Biochemist: The target is an archaeal TIGR00270 family protein: MILLPYCDLCGKETKVLYRVIIEGSEMLVCEECAKLGRTLGRIDYRRPPKRTLSQRLEDAGRDVTEEDLLVEDFGERIKRAREKLGLTREDLARLIGIKVSLLAKIENNELIPEDKVRKKIERVLKIKLTY

The starting design is an 80-residue minibinder: SIRDMILMMLRRNLSERLYRRARRIVERMDENDDEATQSAMWRVQMMVHDDDDDSEATRRFMRRANRLMLILKRIFRRRQ

Predicted starting complex, target first:
């Protein structure tokens, strides 16, 4: 069983990733995406990594929970709050001005809302979705 | 640039038809404005969803777009 690594930016599955700084953010990306920034190093997954793979990924600065980021369970929180108010998905979607199918994806953590949509959801449901 | 980051992800993950539509949205945004950048990404995601909301390709694109959105939020916070 081999986990296939993927590019942080474009999602390409590749066995060679480059640690790069793009717009001040450190990430692991494929060769083509590495051209967008400054390369710090190269990781070849065709050889078995040391047991510190997760430590190396953390050291590469894959910290997406820093600062005022969206809580990890935002979809569940939206669903619970909506149900407490007795609103259907259709009701809430109408109140915030998006398609019900998009709201369903948000509630399932499949779509991250932009800040404007998130703030509408927070206002309508009287909840907070950021740390 | 932030515009180039977004266009790279879009080019690698959308059909040529959808990429051309998404590119028009992204090329008009103010890439130095956090709100404008997020709005452009949201509009692209809605466009892709409206085209085919229940395919594996669309679900895969949304996961990659979500990751990019988190990266963009981090970039703009660091610029503050």
């Amino acid at each position: 069983m081999i986990l296939l690594p993927y590019c942080d930016l474009c999602g390409k599955e590749t066995k060679v990733l480059y640690r790069v700084i793009i717009e001040g953010s450190e990430m692991l990306v494929c060769e083509e995406c590495a051209k967008l920034g400054r390369t710090l190093g190269r990781i070849d997954y065709r050889r078995p990594p040391k047991r510190t793979l997760s430590q190396r990924l953390e050291d590469a600065g894959r910290d997406v929970t820093e600062e005022d980021l969206l809580v990890e369970d935002f979809g569940e929180r939206i669903k619970r709050a909506r149900e407490k108010l007795g609103l259907t998905r259709e009701d809430l979607a109408r109140l915030i001005g998006i398609k019900v199918s998009l709201l369903a994806k948000i509630e399932n953590n499949e779509l991250i809302p932009e800040d404007k949509v998130r703030k509408k959801i927070e206002r309508v449901l009287k909840i907070k979705l950021t740390y | 640039s932030i515009r180039d980051m977004i266009l790279m992800m879009l080019r690698r993950n959308l059909s040529e038809r959808l990429y051309r539509r998404a590119r028009r949205i992204v090329e008009r945004m103010d890439e130095n404005d956090d709100e404008a950048t997020q709005s452009a990404m949201w509009r692209v995601q809605m466009m892709v969803h409206d085209d085919d909301d229940d395919s594996e390709a669309t679900r895969r694109f949304m996961r990659r777009a979500n990751r990019l959105m988190l990266i963009l939020k981090r970039i703009f916070r660091r610029r503050q």

How does it sit?

Structural biologist: Binder helix 1 lies against target L9, C10, E23 and E32–L36. Helix 3 covers target L102, K105 and L111–V117, while helix 4 reaches both regions. All structures and binding outcomes here are computational estimates, not measurements.

Biochemist: Binder R64, in helix 4, hydrogen-bonds to the backbone of target G11. Does R64Y retain less affinity?

Structural biologist: No, predicted affinity is about the same, so the starting design remains our baseline. Tyrosine rests on G11 without that bond, suggesting it is dispensable.

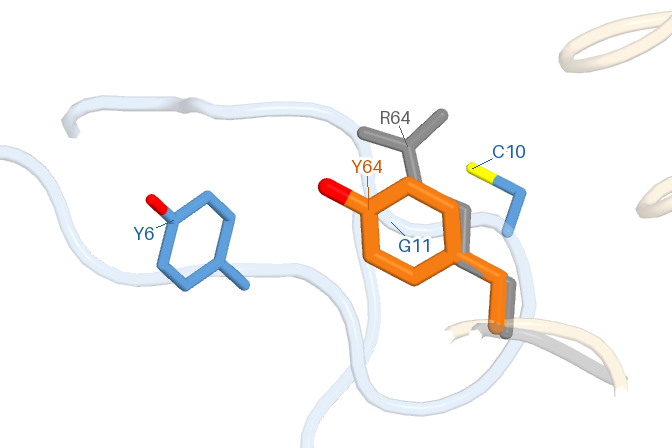
R64Y beside target Y6, C10 and G11, with the old side chain gray, the new one orange and target residues blue. Here and below, any dashes link polar atoms that lie close in one sampled model; the discussion ignores those that don't recur across predictions.

Biochemist: R77, in helix 4, lies against target E67 and L69. Where does R77K land?

Structural biologist: On par with the baseline in the predictions, and it isn't kept. Lysine only grazes E67, so arginine's contacts seem to add little.

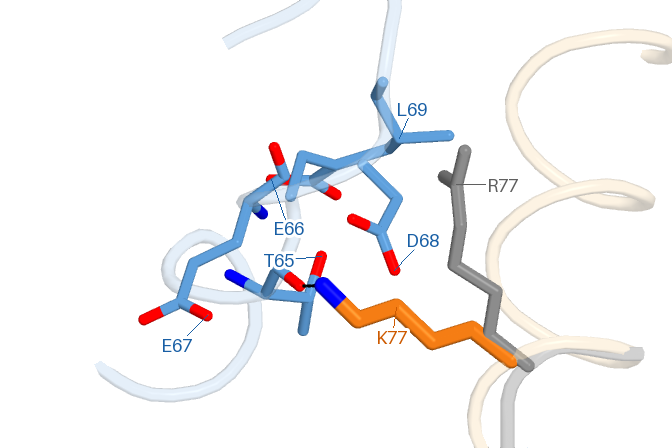
R77K near target E67 and L69.

Biochemist: R67, on the same helix, hydrogen-bonds to target Y6 and pairs with D8. Does R67K improve binding?

Structural biologist: No, predicted binding stays about level. Lysine loses Y6 but keeps the D8 salt bridge, which may suffice.

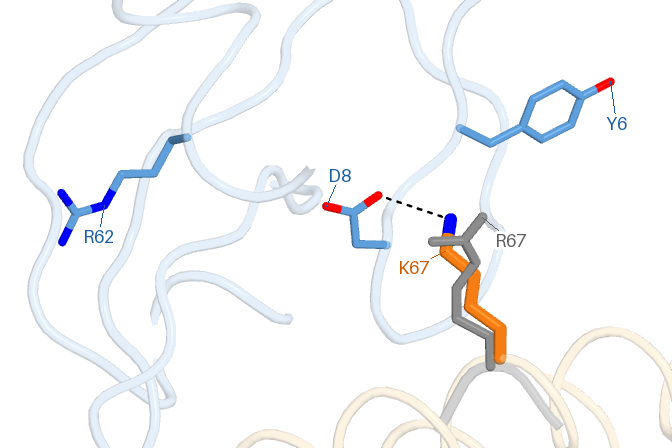
R67K near target Y6 and D8.

Biochemist: K73, also in helix 4, forms a salt bridge with target D115. How does K73L affect recognition?

Structural biologist: Modelled recognition looks essentially unchanged. Leucine merely brushes target L69. The bridge goes, but so does a like-charge encounter between binder D34 and target D115, perhaps compensating.

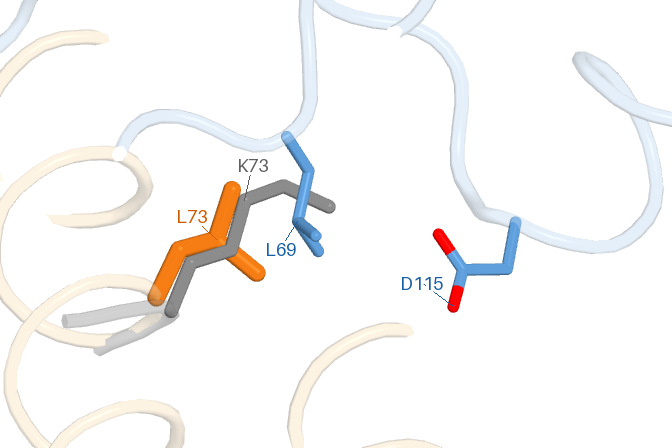
K73L with target L69 and D115.

Biochemist: M5 in helix 1 nestles against target L9, I22 and E23, and E35 in helix 3 pairs with target K116. Does M5L+E35D lose affinity?

Structural biologist: Yes, it is predicted to bind worse, with no reliable placement on the target. Both side chains lose reach, which could matter, but I can't blame either alone.

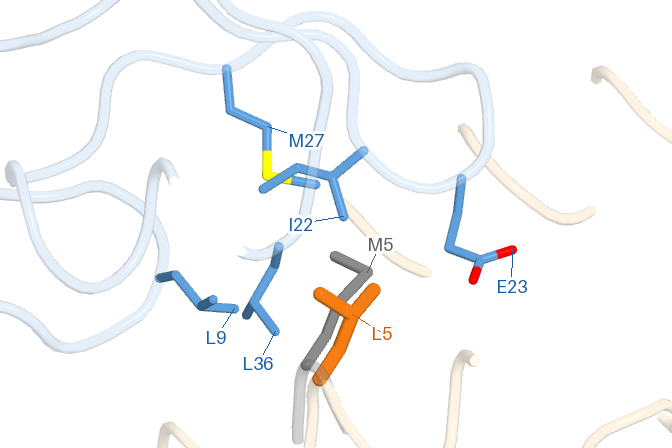
M5L among target L9, I22 and E23.

Biochemist: I2, in helix 1, leans on target E23. Where does I2H fall?

Structural biologist: Below the baseline, by prediction. No dependable bound arrangement emerges, so contacts can't explain it. A polar ring may substitute poorly for isoleucine's compact hydrocarbon.

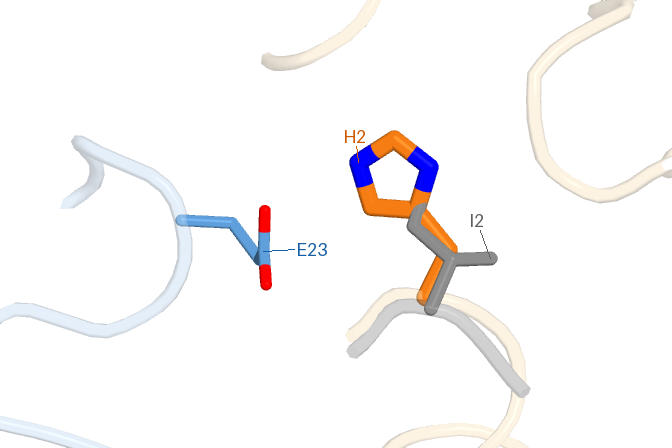
I2H beside target E23.

Biochemist: Besides I2 against target E23, there is R78 in helix 4, bonded to the backbone of target G24. Does I2Y+R78Y bind better?

Structural biologist: No, computed binding is worse, and the docking is uncertain. Both mutants with a ring at position 2 fare poorly, though here losing arginine could also be responsible.

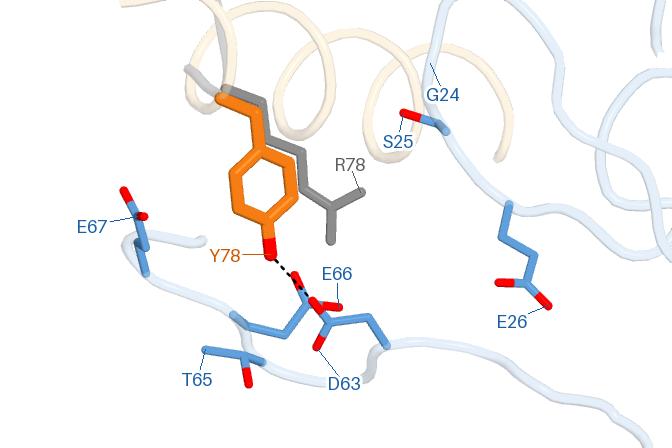
R78Y near target G24, S25 and E26.

Biochemist: D50, in helix 3, pairs with target K99. What does D50L do to recognition?

Structural biologist: Essentially nothing in the predictions, so the baseline stands. Leucine finds no lasting partner, suggesting that salt bridge contributes little.

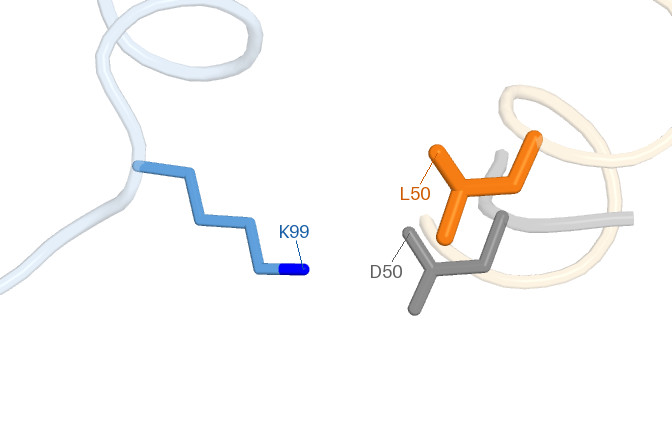
D50L near target K99.

Biochemist: In helix 4, L68 skims target L9, and I71 skims target D8 and M27. Does L68I+I71P give up affinity?

Structural biologist: Yes, predicted affinity falls, and the model can't place the binder with confidence. Proline lacks the backbone NH a helix needs, making it the likelier culprit, though it isn't tested alone.

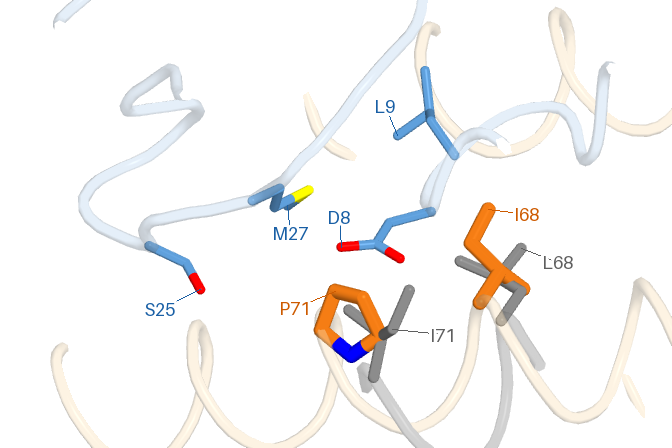
L68I+I71P near target D8, L9 and M27.

Biochemist: E35 pairs with target K116, and I75 in helix 4 rests on target E23 and S25. Where does E35K+I75A land?

Structural biologist: Below the baseline in the predictions, again without a trustworthy complex. Lysine could repel K116 and alanine could leave a gap, but their effects can't be separated.

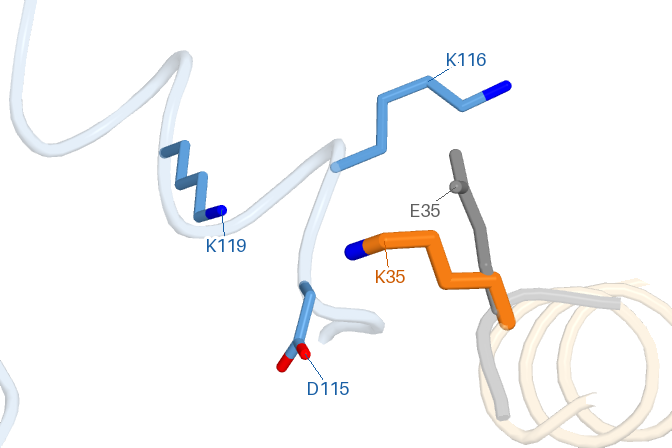
E35K near target D115, K116 and K119.

Biochemist: Back to R64 and its bond to the backbone of target G11. Does R64N improve binding?

Structural biologist: Yes, predicted binding goes up, and this becomes the baseline. Asparagine only grazes target C10 and G11. Elsewhere, binder M8 gains target L9, W42 gains target I106, and R67 trades its salt bridge for a bond to the backbone of target C7. Since bulky tyrosine makes no difference, a smaller residue may let neighbouring positions settle better.

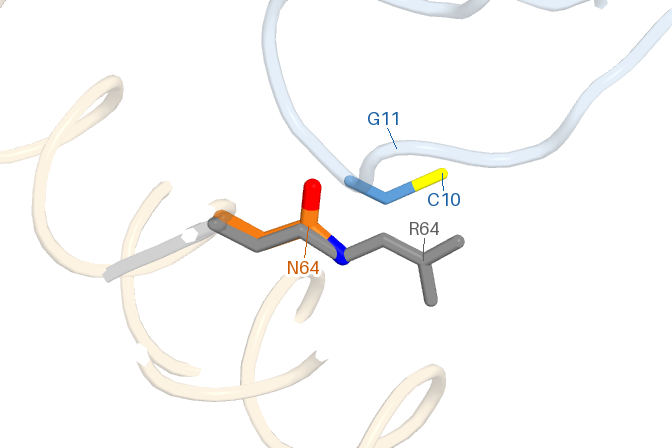
R64N beside target C10 and G11.

Biochemist: Q45 in helix 3 touches target L111, while M69 in helix 4 has no stable partner. How does Q45I+M69Q affect recognition?

Structural biologist: Modelled recognition improves, and both are carried forward. Isoleucine offers L111 a nonpolar surface, and glutamine hydrogen-bonds to the backbone of target I112. Either could account for the gain, which comes despite losing the new M8 and W42 contacts.

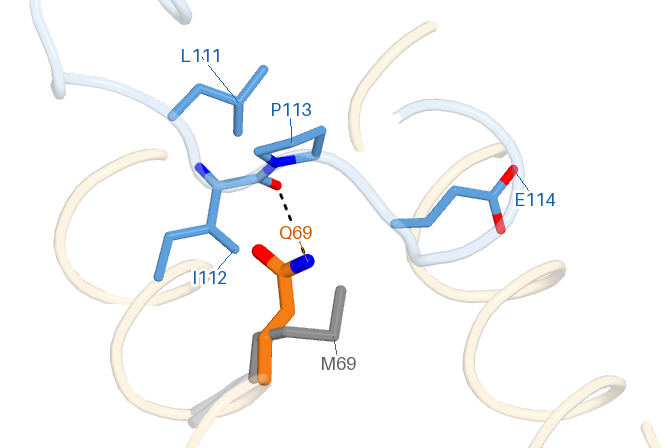
M69Q alongside target L111, I112 and P113.

Biochemist: I45 now sits against target L111. Does I45L retain less affinity?

Structural biologist: Yes, less is predicted. Leucine still touches L111, but binder Q69 loses its bond to target I112. Isoleucine's shape may hold the two helices in a better position.

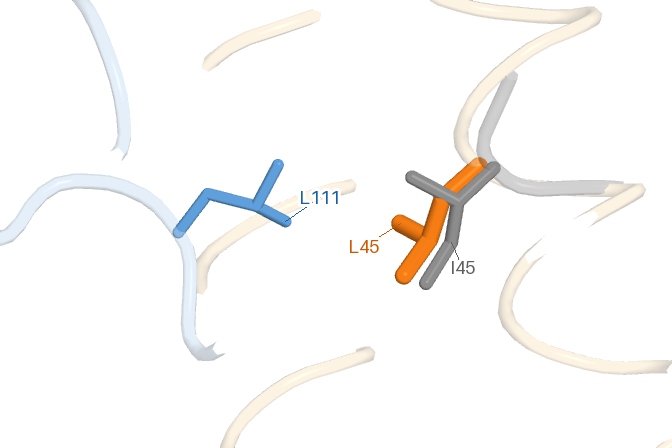
I45L against target L111.

Biochemist: H49, in helix 3, lies against target S101, L102 and K105, hydrogen-bonding to S101 and the L102 backbone. Where does H49F end up?

Structural biologist: Below the baseline, computationally. Phenylalanine touches the same residues but can't make either bond, and binder D53 loses its backbone bond to target K105. The site seems to want a polar ring.

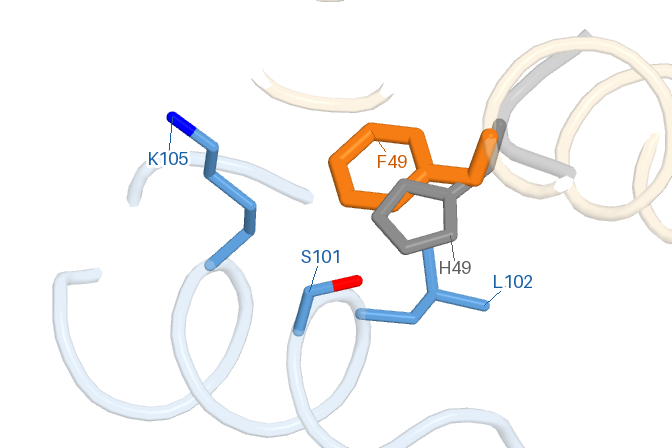
H49F against target S101, L102 and K105.

Biochemist: D4 in helix 1 brushes target L36, and R79 in helix 4 pairs with target E23. Does D4L+R79S bind better?

Structural biologist: No, it is predicted to bind far worse. Leucine does settle against L36, but serine loses hold of the target. I suspect the missing E23 salt bridge, though neither substitution is isolated.

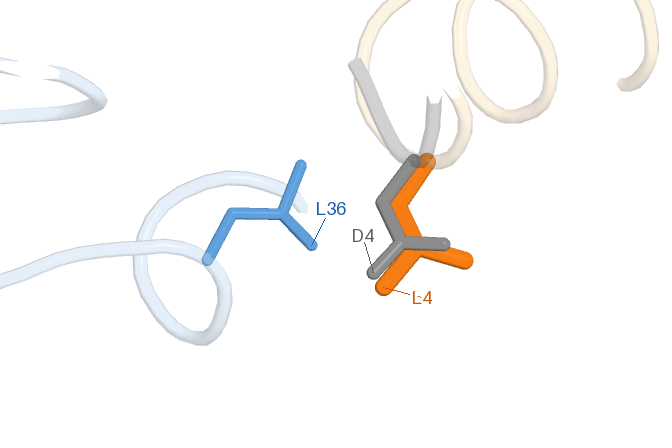
D4L beside target L36.

Biochemist: N66, in helix 4, touches target L111 and bonds to the backbones of E110 and I112. R77 now pairs with target E67. What does N66E+R77K do to recognition?

Structural biologist: Predicted recognition suffers badly. Neither new residue keeps a consistent contact, and binder Q38 loses its bonds to target D115. Glutamate is longer, charged and unable to donate hydrogen bonds as asparagine does, so it is the likelier cause.

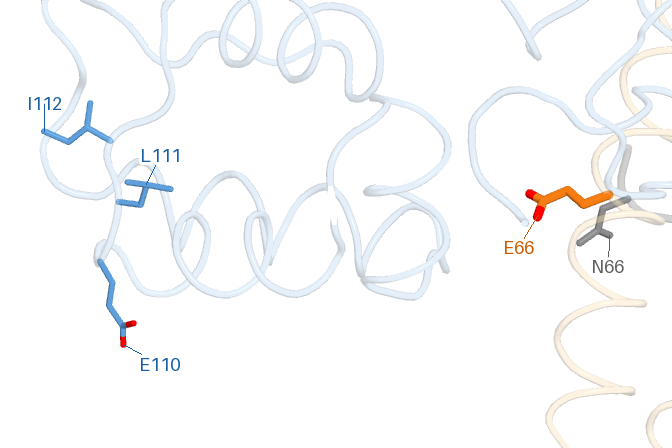
N66E near target E110, L111 and I112.

Biochemist: And R77K alone on this baseline, where arginine has that salt bridge to target E67? Is affinity lower?

Structural biologist: No, predicted affinity is higher, and it is kept. That points to N66E for the previous drop. Lysine only skims target E67 and L69, while binder Q69 gains packing on target I112 and I71 on target M27. Its own contacts don't explain the gain, and it is neutral in the starting design, so context apparently matters.

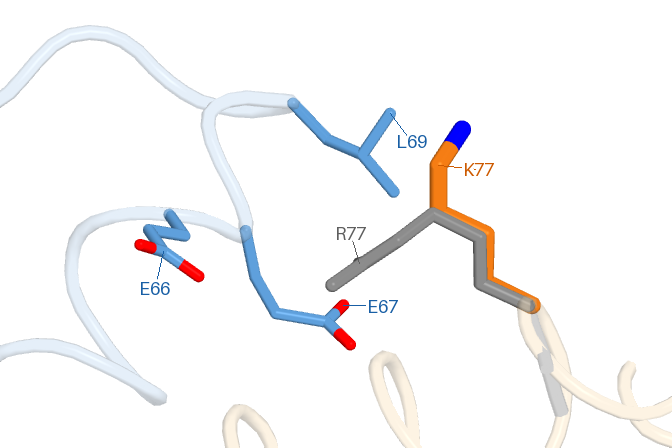
R77K near target E66, E67 and L69.

Biochemist: Which design is best overall?

Structural biologist: Q45I+R64N+M69Q+R77K, with a confidently modelled interface and far better predicted binding than the start.

Its sequence is: SIRDMILMMLRRNLSERLYRRARRIVERMDENDDEATQSAMWRVIMMVHDDDDDSEATRRFMRNANRLQLILKRIFKRRQ

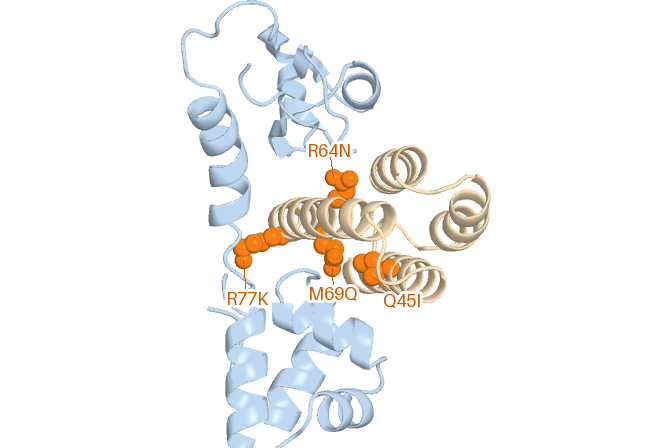
The final complex, with the target pale blue, the binder pale orange and side chains that differ from the start as orange spheres.

Biochemist: So what does this target want from a binder?

Structural biologist: The predictions favor nonpolar packing combined with well-placed hydrogen bonds. Around target L111–P113, that means binder W42, I45 and L70 for packing, with the amides N66 and Q69 bonding to the backbone. H49 supplies a polar ring at target S101 and L102. In the other region, binder M5, M8, M9, I71 and I75 provide packing, and R79 pairs with target E23, though none is tested alone. Asparagine is favored at 64 and, in this context, lysine at 77.

The salt bridges from binder 50 and 73 look individually dispensable. The predictions argue against histidine at 2, leucine at 45, phenylalanine at 49 and glutamate at 66. Less certainly, they also disfavor proline within helix 4 and losing the positive charge at 79.